Designing a Minibinder for a Helical Site on an Acinetobacter Protein

How does a small protein grip a surface where oily and charged side chains sit side by side? That is the problem posed by our target, a DUF4041 domain-containing protein from Acinetobacter. Its helical site mixes phenylalanines and leucines, which favor burial, with polar groups that need water or a suitable partner. Every structure and binding outcome here is a computed prediction, not a laboratory measurement.

The target sequence: MTHVFNSKADLYLSRLRHDNLGELIQSLQDDFILINHYGAAFSYARIHESFLSLRLEELKFAALVLEFKENQQEQQTQMQVHMMEG

The starting 91-residue minibinder: SNRERGERILEGFGQSLESIKRLLREQKRRVRELPEEARREAERVIRRLEEALRFHEENVEEMSESQIRRILIIIASLMARILRIIARALA

The two are predicted to dock like this:
Amino acid sequence: MTHVFNSKADLYLSRLRHDNLGELIQSLQDDFILINHYGAAFSYARIHESFLSLRLEELKFAALVLEFKENQQEQQTQMQVHMMEG
Amino acid sequence: SNRERGERILEGFGQSLESIKRLLREQKRRVRELPEEARREAERVIRRLEEALRFHEENVEEMSESQIRRILIIIASLMARILRIIARALA
């Protein structure tokens, strides 16, 4: 069951954009619940919440890196525009 | 201040330098229990992350905004890499 969860996390990392982090976090959290539900039904060991946290933190740091790498100058301008103009 | 500027950037992504350091301490404990190959790889990346954190701490008030962003990118990238190594080893 852990390899299924890891495959989902790896997929979401490959699909990561600066504007979909929240969607991917929610999807991975939902997968965690579903996989553990089926794992319990088949007496497989549960995936611990700390492992979910591990992969979620990886996504968050990957998103931070992606945001800065895409456009440092535009990132500064976009952040200012988004915060002041909407 | 430059330190506050860097923290504001991280806060936009739900992070702080203190939360990163706390997470690293937690992951270092996990790394000690990994098989040798994964442990060796993770320890190399951890050393680089610790160097980056020390560099930031020692130099942040003298850094330009561009330099602050670059060191934060390095820190975030190394942290993500450590987390991935651990996740693969535990799979």
């Amino acid at each position: 069951m852990t390899h299924v969860f890891n495959s989902k996390a790896d997929l979401y990392l490959s699909r990561l954009r600066h504007d979909n982090l929240g969607e991917l976090i929610q999807s991975l959290q939902d997968d965690f619940i579903l996989i553990n539900h089926y794992g319990a039904a088949f007496s497989y060991a549960r995936i611990h919440e700390s492992f979910l946290s591990l992969r979620l933190e990886e996504l968050k740091f990957a998103a931070l890196v992606l945001e800065f790498k895409e456009n440092q100058q535009e990132q500064q301008t976009q952040m200012q525009v988004h915060m002041m103009e909407g | 201040s430059n330190r506050e500027r860097g923290e504001r950037i991280l806060e936009g992504f739900g992070q702080s330098l203190e939360s990163i350091k706390r997470l690293l301490r937690e992951q270092k404990r996990r790394v000690r229990e990994l098989p040798e190959e994964a442990r060796r790889e993770a320890e190399r990346v951890i050393r680089r992350l610790e160097e980056a954190l020390r560099f930031h701490e020692e130099n942040v008030e003298e850094m330009s905004e561009s330099q602050i962003r670059r060191i934060l990118i390095i820190i975030a990238s190394l942290m993500a890499r450590i987390l991935r190594i651990i996740a693969r080893a535990l799979a």

The binder's fourth helix lies along the target from Phe51 to Phe68, supported by its first two helices. Each round makes substitutions in the best design so far and is judged against it.

We begin with M79I. In the fourth helix, binder Met79 rests against target Phe61. What does a branched side chain here do to affinity?

Result: Nothing meaningful; predicted affinity holds steady, and we keep the starting design. Isoleucine meets the same ring, so either hydrophobic shape apparently serves.

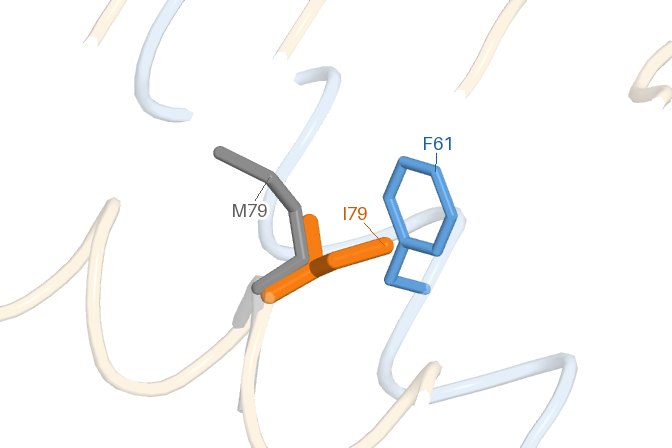
M79I beside target Phe61, with the old side chain gray, the new one orange and target residues blue. Only one of the repeated predictions is pictured each time, with dashes for its possible hydrogen bonds; the discussion ignores those that don't recur across predictions.

Now take M79I+A91Q. Binder Met79 touches target Phe61, while the binder's terminal Ala91 grazes target Thr2 and Asn6. Is binding gained or reduced?

Result: Neither; modelled binding is unchanged, and the pair is set aside. The isoleucine keeps its contact, and the glutamine hydrogen-bonds to target His3. A bond at a chain end may do little more than replace one to water.

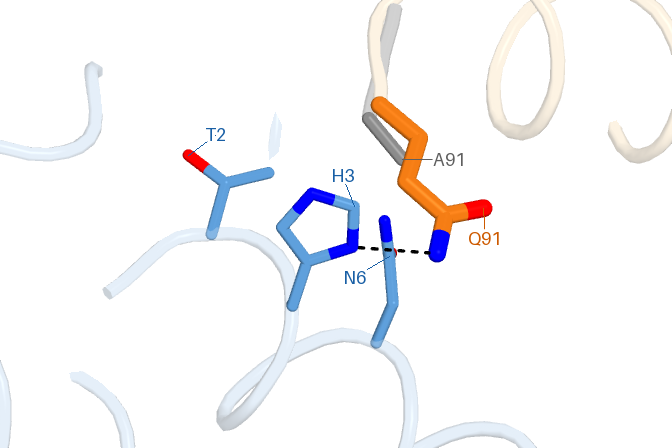
A91Q with target Thr2, His3 and Asn6.

Binder Arg69, in the fourth helix, only brushes target Phe68 and Gln75. Would R69Y outcompete the best design so far?

Result: Yes, by a large predicted margin, and we carry R69Y forward. The tyrosine lies against target Phe68, Asn71 and Gln72. Its broad, rigid ring probably covers this patch better than a flexible, charged arginine can.

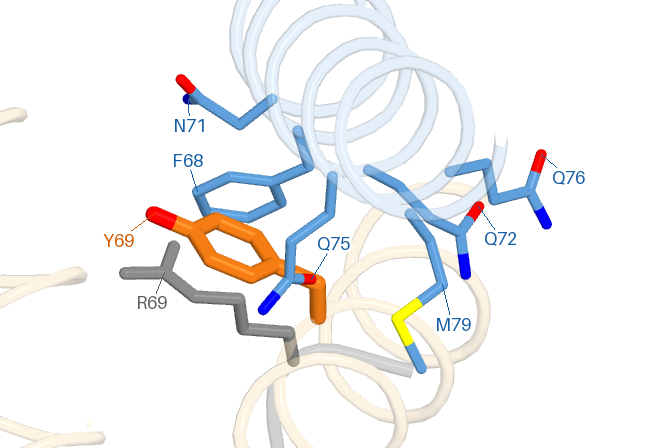
R69Y with target residues including Phe68, Asn71, Gln72 and Gln75.

Binder Leu23, in the second helix, contacts target Glu57 and Phe61. Binder Leu83, in the fourth, contacts both of those and target Leu54. Does L23G+L83V give the target a stronger partner?

Result: No, a much weaker one is predicted. The glycine makes no lasting contact and the valine misses target Phe61, although binder Arg30 now leans on target Leu54. Uncovering the ring or loosening a helix with glycine could explain the loss; the pair cannot tell us which.

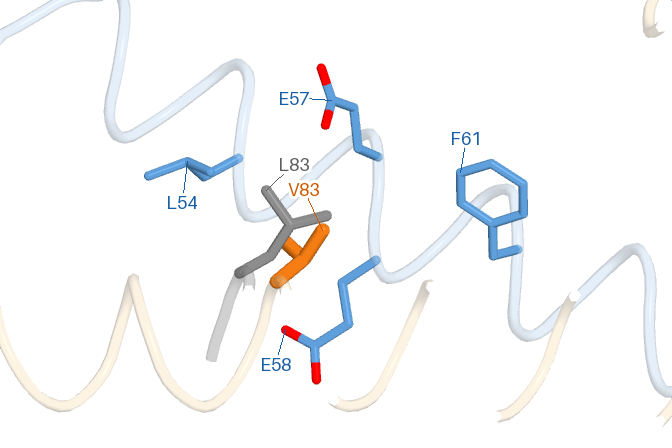
L83V with target Leu54, Glu57, Glu58 and Phe61.

Binder Arg30, in the second helix, just reaches target Ser50 and Leu54. What is the likely effect of reversing its charge with R30E?

Result: A large loss in predicted binding. The variant cannot be placed reliably on the target, so we have no contacts to interpret. Repulsion from target Glu57 and Glu58 is one possibility.

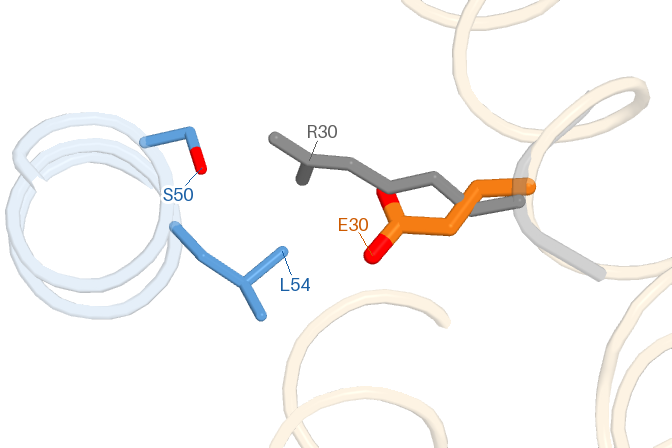
R30E overlaid on the earlier design's pose, with target Ser50 and Leu54.

In the fourth helix, binder Ile73 sits against target Phe68 and Lys69. Does I73V leave binding intact?

Result: No, it severely impairs modelled binding. Valine touches both residues too, so the contacts do not explain the drop. Perhaps a side chain one carbon smaller fits less snugly.

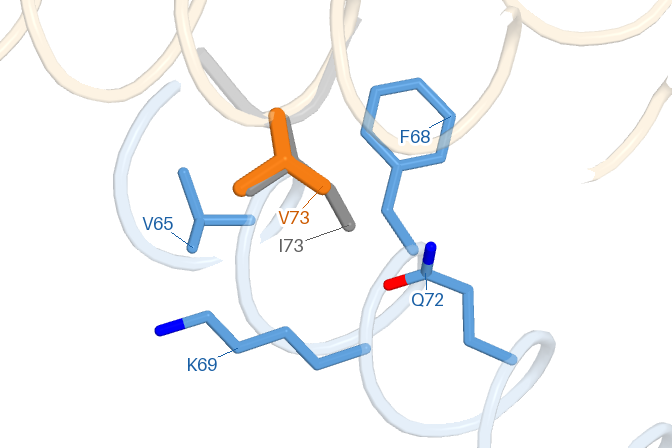
I73V with target Val65, Phe68, Lys69 and Gln72.

Consider R30N+I86P. Binder Arg30 skims target Ser50 and Leu54, and binder Ile86, in the fourth helix, presses on that same leucine. What does the pair do to affinity?

Result: It lowers predicted affinity sharply. Neither new residue holds a contact, and the binder sits differently on the target. Proline disrupts helical hydrogen bonding and is the natural suspect, though this round does not isolate it.

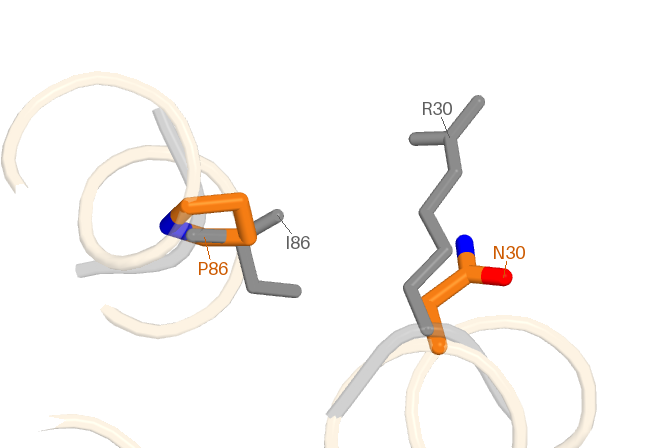
R30N+I86P, with the earlier binder overlaid on the variant's pose.

Also in the fourth helix, binder Ala80 lightly touches target Glu58, Phe61 and Ala62, while binder Ala87 meets target Phe51, Leu54 and Arg55. Is binding gained or reduced with A80Y+A87V?

Result: Reduced, in the prediction. The tyrosine engages those neighbors more fully, but the valine loses target Phe51. Binder Arg30 gains contacts, including a hydrogen bond to the backbone of target Ser50, while binder Leu83 leaves target Leu54 and binder Arg84 loses its salt bridge to target Asp10. Added bulk at either position may shift the helix.

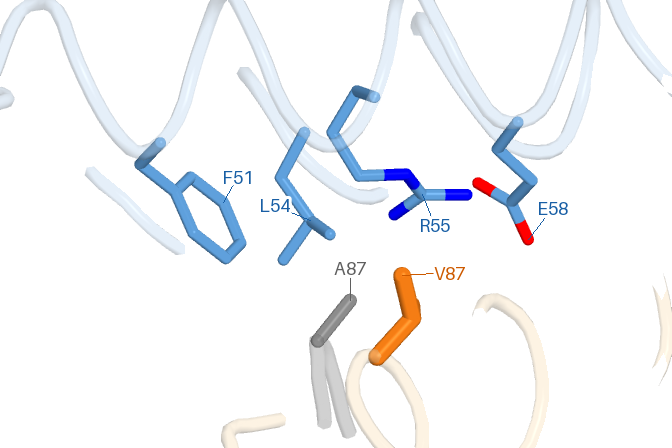
A87V with target Phe51, Leu54, Arg55 and Glu58.

Binder Val45 and His56 lie in the third helix, neither in regular contact with the target. Would V45A+H56K outcompete the best design so far?

Result: Yes, it is predicted to, and both substitutions join R69Y. Neither new residue engages the target, though binder Ile73 now reaches target Gln72. An indirect effect on the fold or charge is conceivable, but we cannot credit either substitution alone.

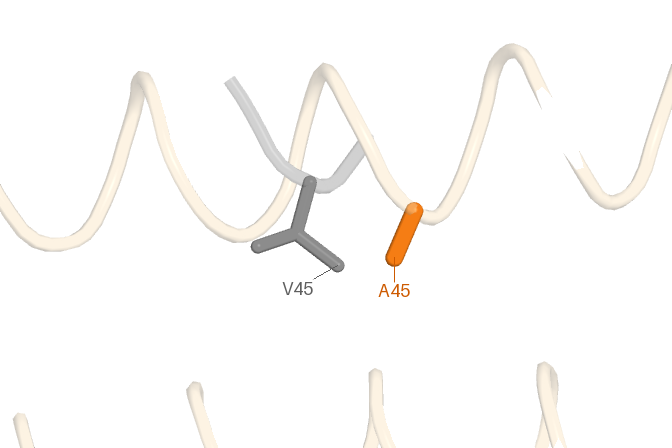
V45A, with no target residue near enough to show.

Binder Glu11, in the first helix, and Arg81, in the fourth, also lack persistent target contacts. Does E11R+R81L make a stronger partner?

Result: No, an equivalent one by prediction, so we leave it aside. Both positions stay out of the interface. A hydrogen bond appears between the backbone of binder Ser66 and target Gln72, without evident benefit.

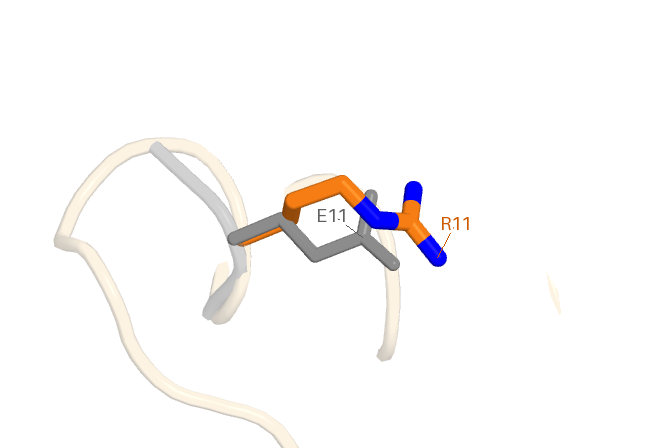
E11R, with no target residue in view.

Try G6A+R81L. Binder Gly6, in the first helix, has no stable hold on the target, and neither does binder Arg81. What is the likely effect?

Result: Likely no real change in computed binding. Neither replacement engages the target, and the bond from binder Ser66 to target Gln72 recurs. Alanine generally favors helices more than glycine does, but no advantage shows here.

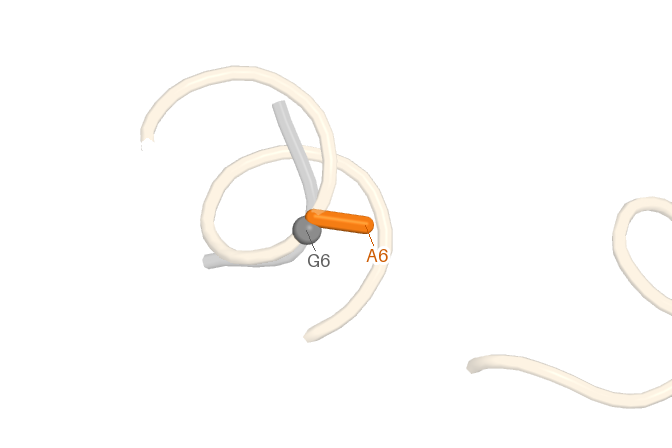
G6A, with only the binder in view.

Suppose we combine those two first-helix positions, both off the interface. Does G6A+E11R leave binding intact?

Result: Yes, predicted binding is essentially untouched. The new side chains find no target partner, and binder Ser66 again bonds to target Gln72.

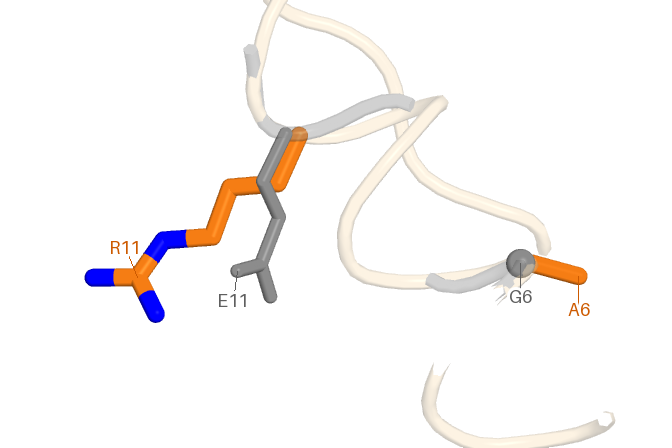
G6A+E11R, with no target residue close enough to draw.

What does E11R alone, a charge reversal outside the contact surface, do to affinity?

Result: Nothing meaningful is predicted, and the best design so far stands. The arginine forms no lasting contact, which probably explains why either charge is tolerated.

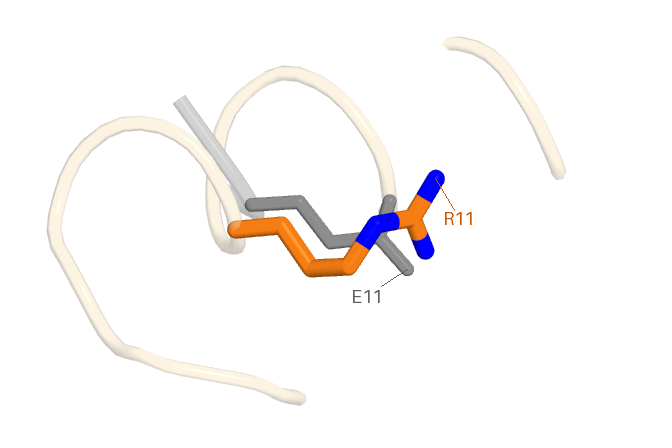
A close view of E11R within the binder.

Binder Ile73 now touches target Phe68, Lys69 and Gln72, and binder Ala87 meets target Phe51, Leu54 and Arg55. Is binding gained or reduced with I73R+A87R?

Result: Reduced, as modelled. Binder Arg73 contacts target Val65, Phe68 and Lys69. Binder Arg87 keeps the alanine's neighbors and forms salt bridges to target Asp10 and Glu58, but brings its charge close to target Arg55. Meanwhile binder Gln15 leaves target Phe61, and binder Arg84 stops packing against target Glu58. Crowding and repulsion may outweigh the new salt bridges.

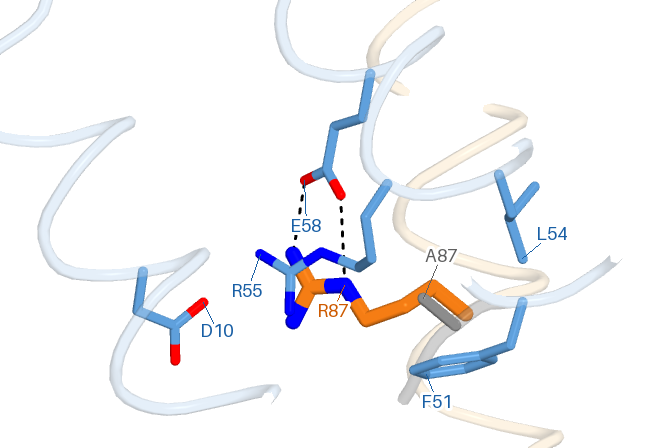
A87R with target Asp10, Phe51, Leu54, Arg55 and Glu58.

Binder Leu83 currently rests on target Leu54, Glu57 and Glu58, while binder Ala91 grazes target Thr2 and Asn6. Would L83V+A91L outcompete the best design so far?

Result: No, it is expected to lose. The valine gives up target Glu57, and the terminal leucine makes only glancing contacts. Binder Ala87 also loses target Phe51, and binder Ile73 loses target Gln72. Both variants containing L83V fare worse, suggesting that leucine's reach matters, though neither tests it alone.

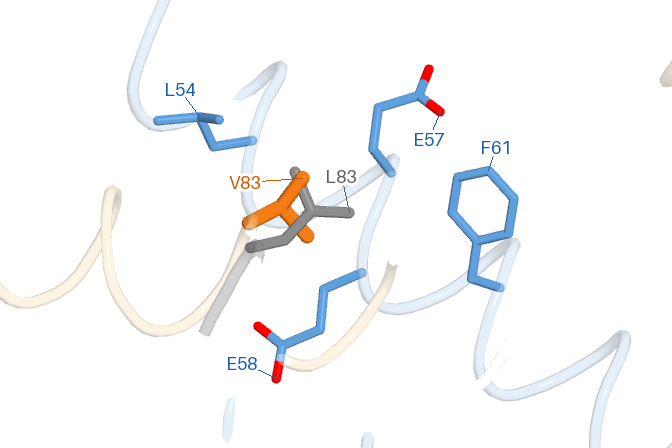
L83V beside target Leu54, Glu57, Glu58 and Phe61.

Return to binder Arg81, which sits on the fourth helix without engaging the target. Does R81L alone give a stronger partner?

Result: No, a computed equivalent, which we do not keep. The leucine stays out of contact, while target Gln72 trades its contact with binder Ile73 for the bond to binder Ser66.

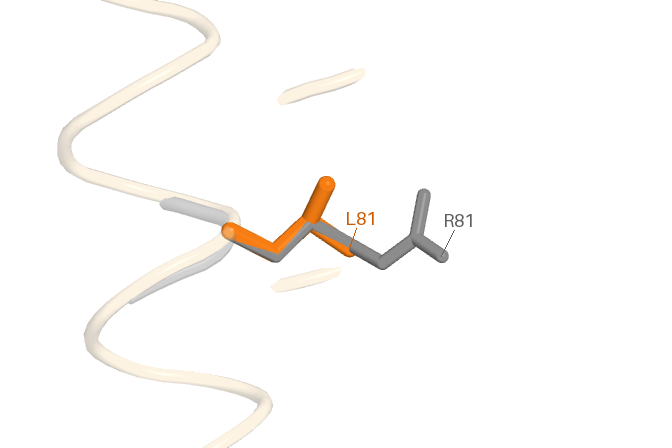
R81L, with no target residue near enough to show.

Binder Leu10, in the first helix, brushes target Phe68; binder Ile71, in the fourth, has no consistent contact. What is the likely effect of L10F+I71V?

Result: Likely no real change in predicted binding, so the pair is dropped. The new ring settles against target Phe68, while the valine stays clear. That target residue may already be adequately covered.

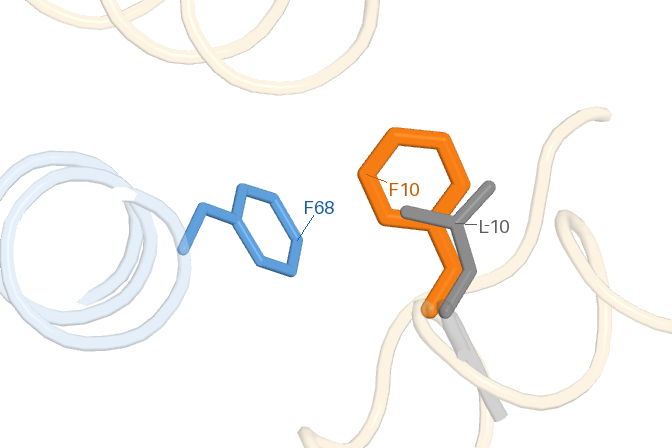
L10F with target Phe68.

Binder Arg30 still skims target Ser50 and Leu54. Does R30N alone leave binding intact?

Result: Yes, modelled binding is essentially untouched, and we retain arginine. Asparagine holds no target contact, so the arginine seems dispensable. Although the background has changed, this points toward the negative charge in R30E, and the proline in R30N+I86P, as the earlier culprits.

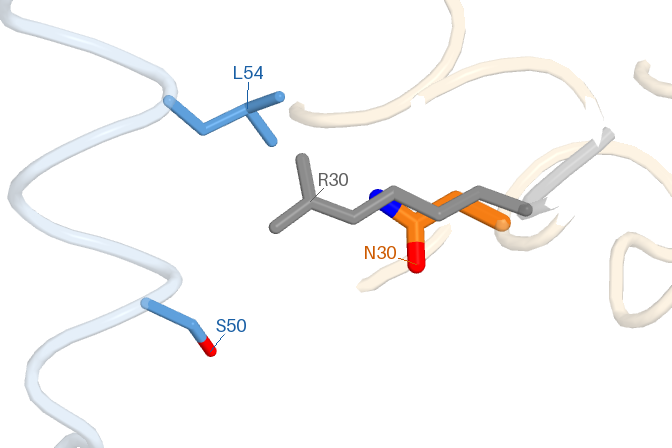
R30N with target Ser50 and Leu54.

The best design overall carries V45A+H56K+R69Y. It is predicted to bind far better than the starting design, with a confidently modelled interface.

Its sequence: SNRERGERILEGFGQSLESIKRLLREQKRRVRELPEEARREAERAIRRLEEALRFKEENVEEMSESQIYRILIIIASLMARILRIIARALA

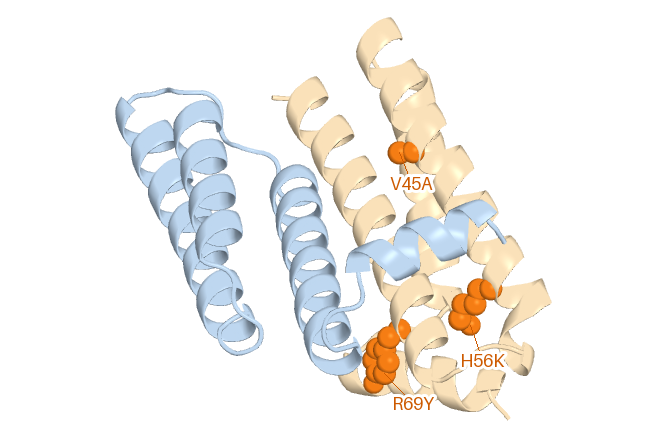
The final complex, with the target pale blue, the binder pale orange and side chains that differ from the start as orange spheres.

So what does this target want? The predictions favor close hydrophobic cover for its aromatic rings. Around target Phe68, that means tyrosine at binder position 69 and isoleucine at 73, supported by binder Ile9, Phe13 and Leu72. Target Phe61 is covered by binder Gln15, Ile20, Leu23, Ala80 and either methionine or isoleucine at 79. Near target Leu54, the favored arrangement keeps binder Leu83, Ile86 and a small Ala87, with binder Arg84 bridging to target Asp10 and Glu58. Away from the interface, binder Ala45 and Lys56 are favored as a pair.

The predictions argue against valine at binder position 73 and glutamate at 30. Paired substitutions warn, less directly, against shrinking 23 or 83, enlarging 80 or 87, and placing arginine at 73 or proline at 86. Extra hydrogen bonds and salt bridges bring no reliable predicted gain here, so preserve the packing first.